# Mutating a nanobody against a pufferfish pyrin domain-containing protein

The starting design was a 120-residue nanobody (VHH) modelled against a pyrin domain-containing protein from Takifugu rubripes. All structures were predicted, and effects on binding were inferred from computed assessments of their interfaces rather than measured.

Target sequence: ASPTPPDILLNVLEHLTEDEFDKFKFYLKDPAGMGGFNPINEGQIDKKKRTVIVDLMVKAYKDQGAVEVTQKILEKIPRNDILQNLSAVSSDPEGQFLF

Starting nanobody: QVQLVESGGGLVQPGGSLRLSCAASGFTSGIYVMSWVRQAPGEGFEWVSSIWLGNTTRDGDSAKGRFTTSRDDAKNTLYLQMSNLQPEDTGVYYCATVEFLRGGLLRDSWGQGTQVTVSS

Numbering is sequential along each chain and follows no antibody scheme. The nanobody sat across the target's N-terminal segment and neighbouring helices. Framework residue W47 and CDR2 residues S50 and W52 covered the target's first residues, while Y32, V33, W52 and F100 gathered around target I8. The CDR3 backbone hydrogen-bonded to target Q64 and Q71, and CDR1 reached the loop carrying target Q84 and N85.

## CDR1 and CDR3 around the first helix

The first design changed G to S at position 26, Y to D at 32 and F to L at 100. G26 had grazed target V89 to S91. Y32 had lain against target I8, N11, V12, N85 and L86, with hydrogen bonds to N11 and the V12 backbone, and F100 had contacted target I8, V67 and L86. The design scored far below the start and had no reliable pose. Removing both rings and placing a charge beside nonpolar residues was plausibly costly, but the mutations could not be separated.

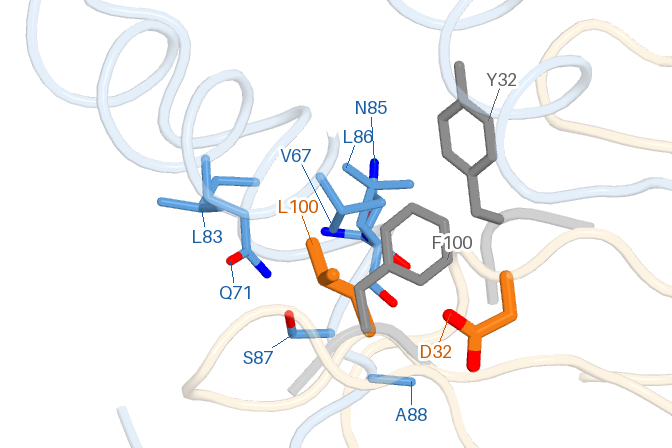
F100L and Y32D, laid onto the earlier pose near target V67, N85 and L86, with old side chains gray, new ones orange and target residues blue. Only one of the repeated predictions is pictured each time, with dashes for its possible hydrogen bonds; the text counts only contacts that most of the models share.

The next design made M to E at position 34, L to G at 105 and D to E at 108. Of these, only L105 had a steady contact, with target Q64. The modelled interaction got weaker, and its geometry was uncertain. Glycine may have loosened CDR3, or glutamate may have disturbed the nanobody's core, where position 34 usually points.

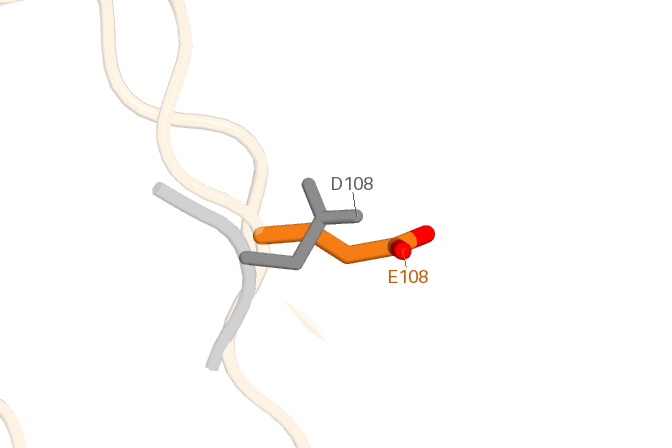
D108E, laid onto the earlier pose, with no target residue close enough to draw.

F to Y at position 100 was then made alone, adding a hydroxyl to the ring that met target I8, V67 and L86. This was a far poorer predicted binder, with no dependable placement. The nonpolar site probably lacked either room or a hydrogen-bond partner for the hydroxyl.

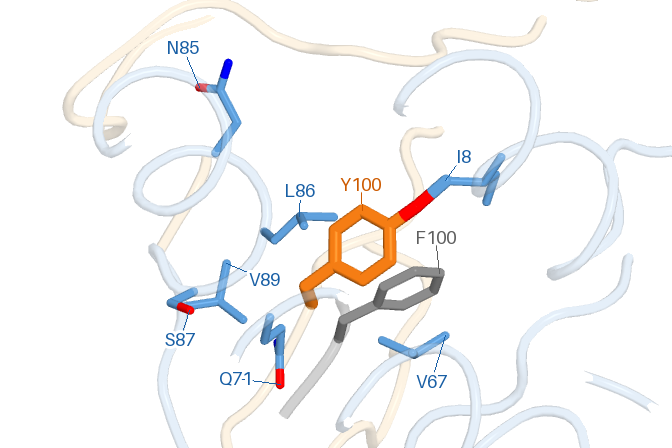
F100Y, with target residues including I8, V67 and L86.

V to M at position 98 altered a CDR3 residue that had no consistent target contact. The design fell far below the start and could not be placed with confidence. Lost contacts did not explain this, although the longer, unbranched side chain may have crowded the base of the loop.

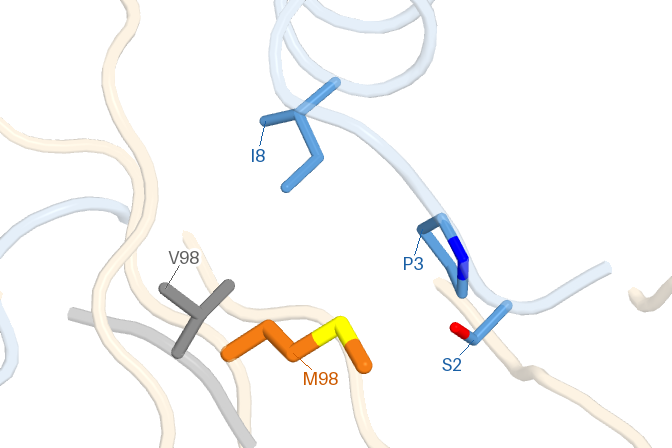
V98M, laid onto the earlier pose near target S2, P3 and I8.

## CDR2 and its neighbouring loops

W to F at position 52 was paired with D to E at 108. W52 had rested on target P3, D7, I8 and N11, whereas D108 had no regular partner. The modelled interaction got stronger, and both mutations entered the running best. F52 kept the same partners, and E108 stayed out of steady contact. Nearby, W47 gained target P3, and L53 gained target H15 and a backbone hydrogen bond to target N11. S29 let go of target Q84, and Y32 lost its bond to target N11. The smaller ring may have let CDR2 settle closer, though its effect was not isolated.

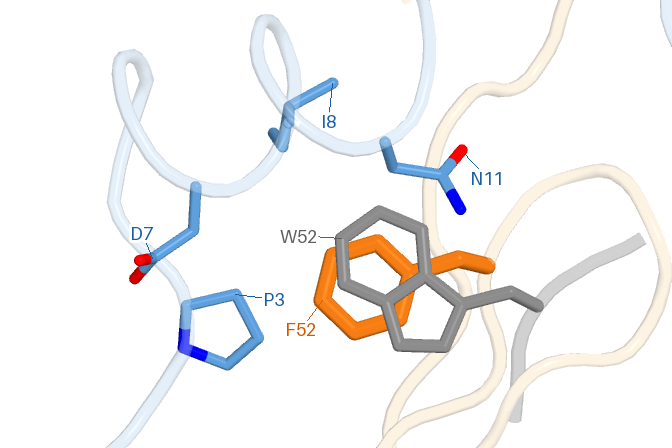
W52F, with target P3, D7, I8 and N11.

In CDR1, I to T at position 31 accompanied Y to F at 32. I31 had only brushed target N85, while Y32 now lay on target I8 and V12. The design scored below the running best. The pose shifted, T31 and F32 merely skimmed target N85, and F52 lost target I8. Poorer coverage of I8 was a likely cause, but it could not be assigned to either mutation.

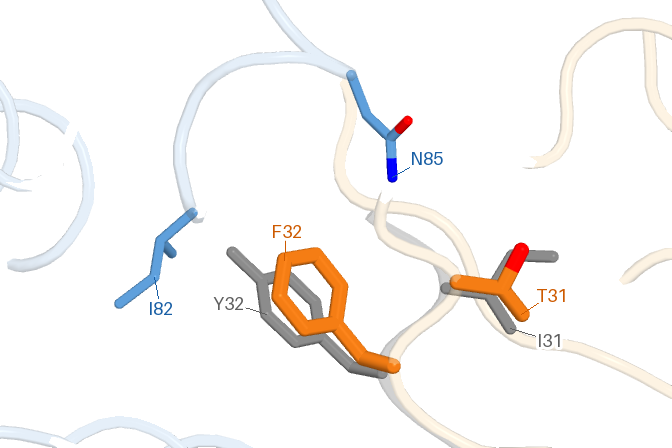
Y32F and I31T near target I82 and N85, with the old binder laid onto the new pose.

## CDR3 along the Q64–Q71 helix

G to F at position 104 added a ring where the backbone had hydrogen-bonded to target Q71. A poorer predicted binder resulted. That bond disappeared, and F104 made only glancing contact with target Q64 and E68. S29 gained contacts with target Q84 and S87, but CDR2 lost several with target D7, N11 and H15. Glycine probably allowed a close approach or a backbone turn that phenylalanine could not match.

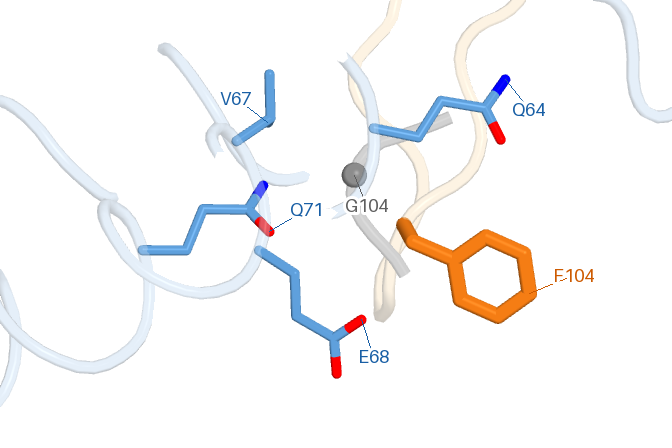
G104F, with target Q64, V67, E68 and Q71.

L to I at position 106 rearranged a side chain that had touched target P5. This design scored above the running best and replaced it. In a shifted pose, I106 reached target D63 and V67 as well as P5, and F100 gained target L9. With size and hydrophobicity unchanged, branching nearer the backbone probably gave a better fit between the helices.

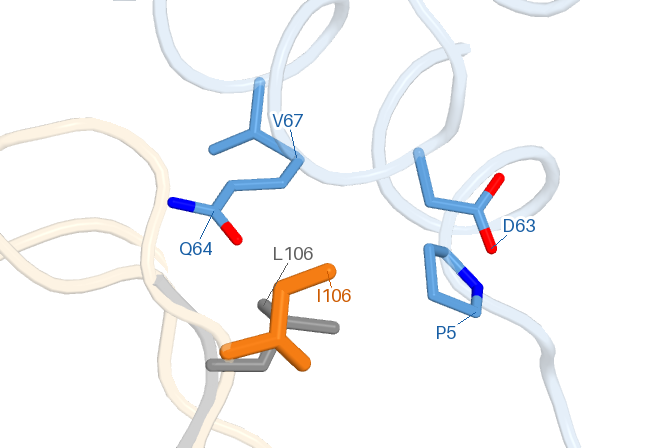
L106I, with target P5, D63, Q64 and V67.

Another design combined F to H at position 52, T to I at 56 and G to A at 104. F52 had covered target P3, D7, I8 and N11, T56 had grazed target N11, and G104 had bonded to target Q71. The modelled interaction got much weaker, with no trustworthy pose. A more polar ring against the target's proline and isoleucine could have been responsible, as could the loss of glycine.

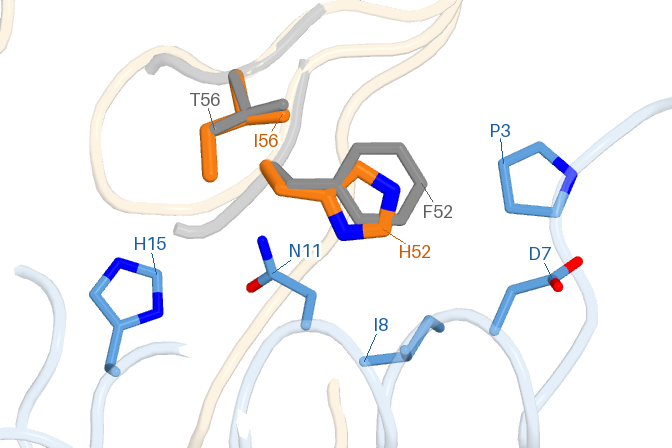
F52H and T56I, laid onto the earlier pose near target P3, D7, I8, N11 and H15.

## CDR1 beside the D81–N85 segment, and the CDR3 backbone

CDR1 next received G to N at position 26, G to R at 30 and Y to K at 32. In the running best, G26 skimmed target S90, G30 shared a backbone hydrogen bond with target L83, and Y32 leaned on target N85. The design scored about level and was not kept. The pose moved, leaving N26 and K32 without steady partners. R30 contacted target Q84 and bonded to the target D81 backbone, while V33 gained target P3. Gains and losses may have cancelled.

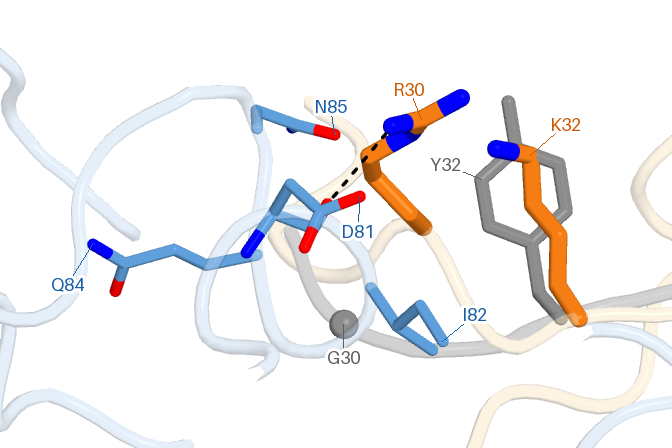
G30R and Y32K near target D81, I82, Q84 and N85, with the old binder laid onto the new pose.

G to N at position 30, the residue bonded to the target L83 backbone, was then made alone. Predicted binding was essentially unchanged, and the running best stood. N30 bonded to the backbone of target I82 and N85 and lay against target L83 to N85. These extra contacts brought no clear benefit, perhaps because polar groups at an exposed edge only exchange water for protein.

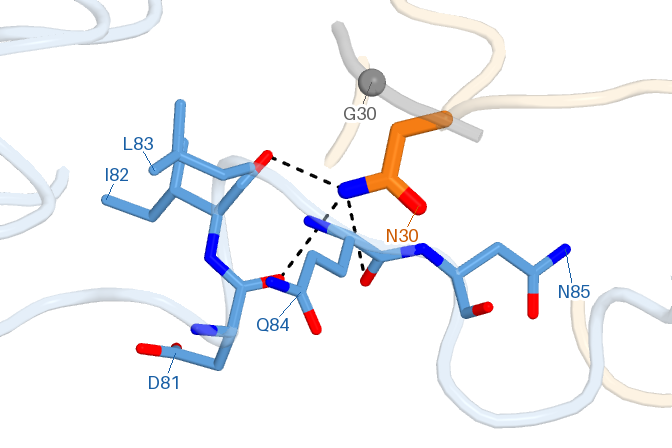
G30N beside target D81 to N85, with the old binder laid onto the new pose.

G to L at position 104 revisited the residue whose backbone held target Q71. It scored far below the running best. The pose shifted, the bond was lost, and L104 only brushed target Q64. CDR1 gained contacts with target N11, Q84 and S87, but L53, V98 and F100 lost theirs with target N11, I8 and L9, respectively. As with phenylalanine, a side chain here seemed to displace the loop.

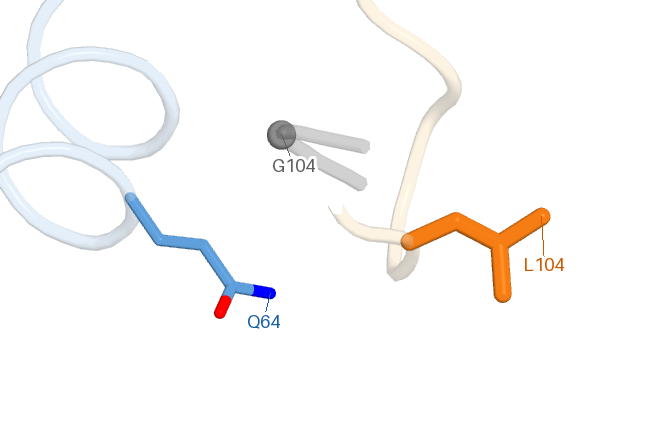
G104L near target Q64, with the old binder laid onto the new pose.

G to N at position 30 returned alongside V to T at 98 and G to H at 103. G30 had bonded to target L83, V98 now contacted target I8, and the G103 backbone bonded to target Q64. The combination was a better predicted binder, and all three mutations were carried forward. N30 lightly touched target L83, N85 and G95, while T98 and H103 preserved their predecessors' contacts. Because N30 alone had made little difference, the gain probably involved position 98, position 103 or the combination, but the contacts did not explain it. Unlike methionine, threonine retained valine's compact, branched shape.

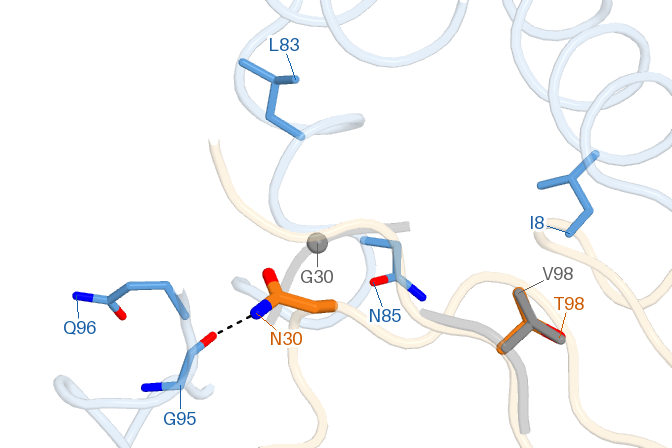
G30N and V98T near target I8, L83, N85 and G95, with the old binder laid onto the new pose.

N to F at position 30 replaced the amide that grazed target L83, N85 and G95. The modelled interaction became far weaker. F30 settled against target N85 in an altered pose. A rigid nonpolar ring may have suited this polar edge less well than glycine, asparagine or flexible arginine.

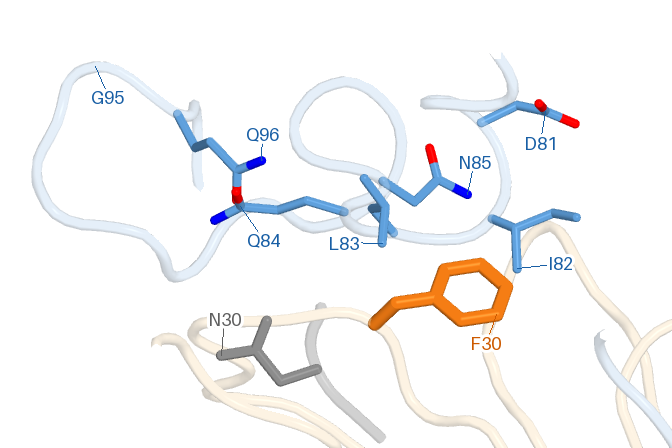
N30F, with target residues including L83, Q84, N85 and G95.

## The outer loop residues

F to Y at position 27 was combined with Y to V at 32. F27 had contacted target D92, and Y32 now lay on target I8 and V12 while bonding to the backbone of target I82 and L83. The design scored on a par with the running best and was not adopted. Y27 contacted target S91 as well as D92, and V32 kept only target I8. Either the tyrosine's other contacts mattered little or Y27 compensated for them.

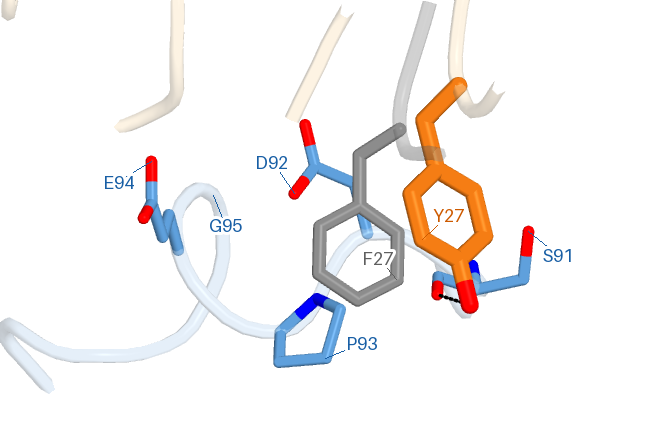
F27Y, with target S91, D92, P93, E94 and G95.

G to P at position 26 came with I to V at 106. G26 had no lasting contact, whereas I106 spanned target P5, D63 and V67. This proved a far poorer predicted binder. The pose changed, and V106 barely reached target P5 and L98, although L105 picked up target Q64. P26 remained without a steady partner. Valine was probably too short to bridge the helices, but proline may also have distorted CDR1.

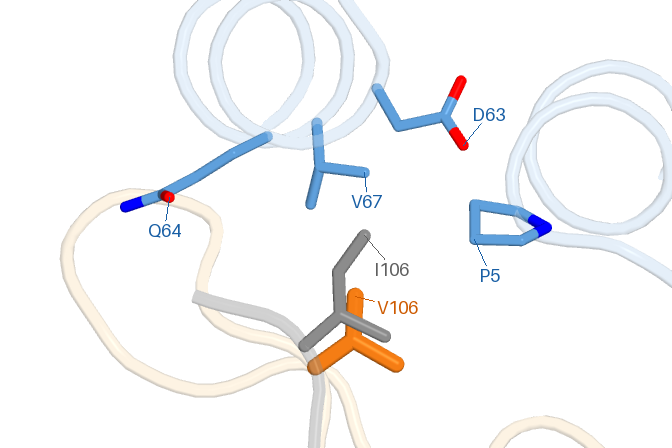
I106V, with target P5, D63, Q64 and V67.

## The resulting interface

The best design overall carried G30N, W52F, V98T, G103H, L106I and D108E. It scored far above the start, and its interface was predicted with confidence.

Final nanobody: QVQLVESGGGLVQPGGSLRLSCAASGFTSNIYVMSWVRQAPGEGFEWVSSIFLGNTTRDGDSAKGRFTTSRDDAKNTLYLQMSNLQPEDTGVYYCATTEFLRHGLIRESWGQGTQVTVSS

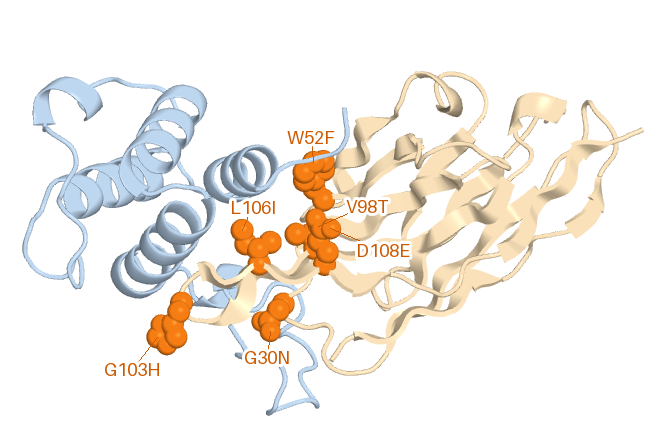
The whole final complex, with the target pale blue, the binder pale orange and side chains that differ from the start as orange spheres.

The predictions favored close, mostly nonpolar packing around target P3, P5, I8, L9 and V67. This came from phenylalanines at binder positions 52 and 100, isoleucine at 106 and a small branched residue at 98, supported by Y32, V33 and W47. Polar contacts bordered the patch: binder R58 formed a salt bridge with target D7, and the binder backbone bonded to target N11 through L53, Q64 through H103, and Q71 through L101 and G104.

The models favored keeping glycine at binder position 104, whereas 103 accepted histidine. CDR1 tolerated more variety, including glycine or asparagine at 30 and, in some combinations, loss of the tyrosine at 32. The clearest changes to avoid, each predicted to weaken binding on its own, were a hydroxyl on the ring at 100, methionine at 98, phenylalanine at 30 and bulky side chains at 104.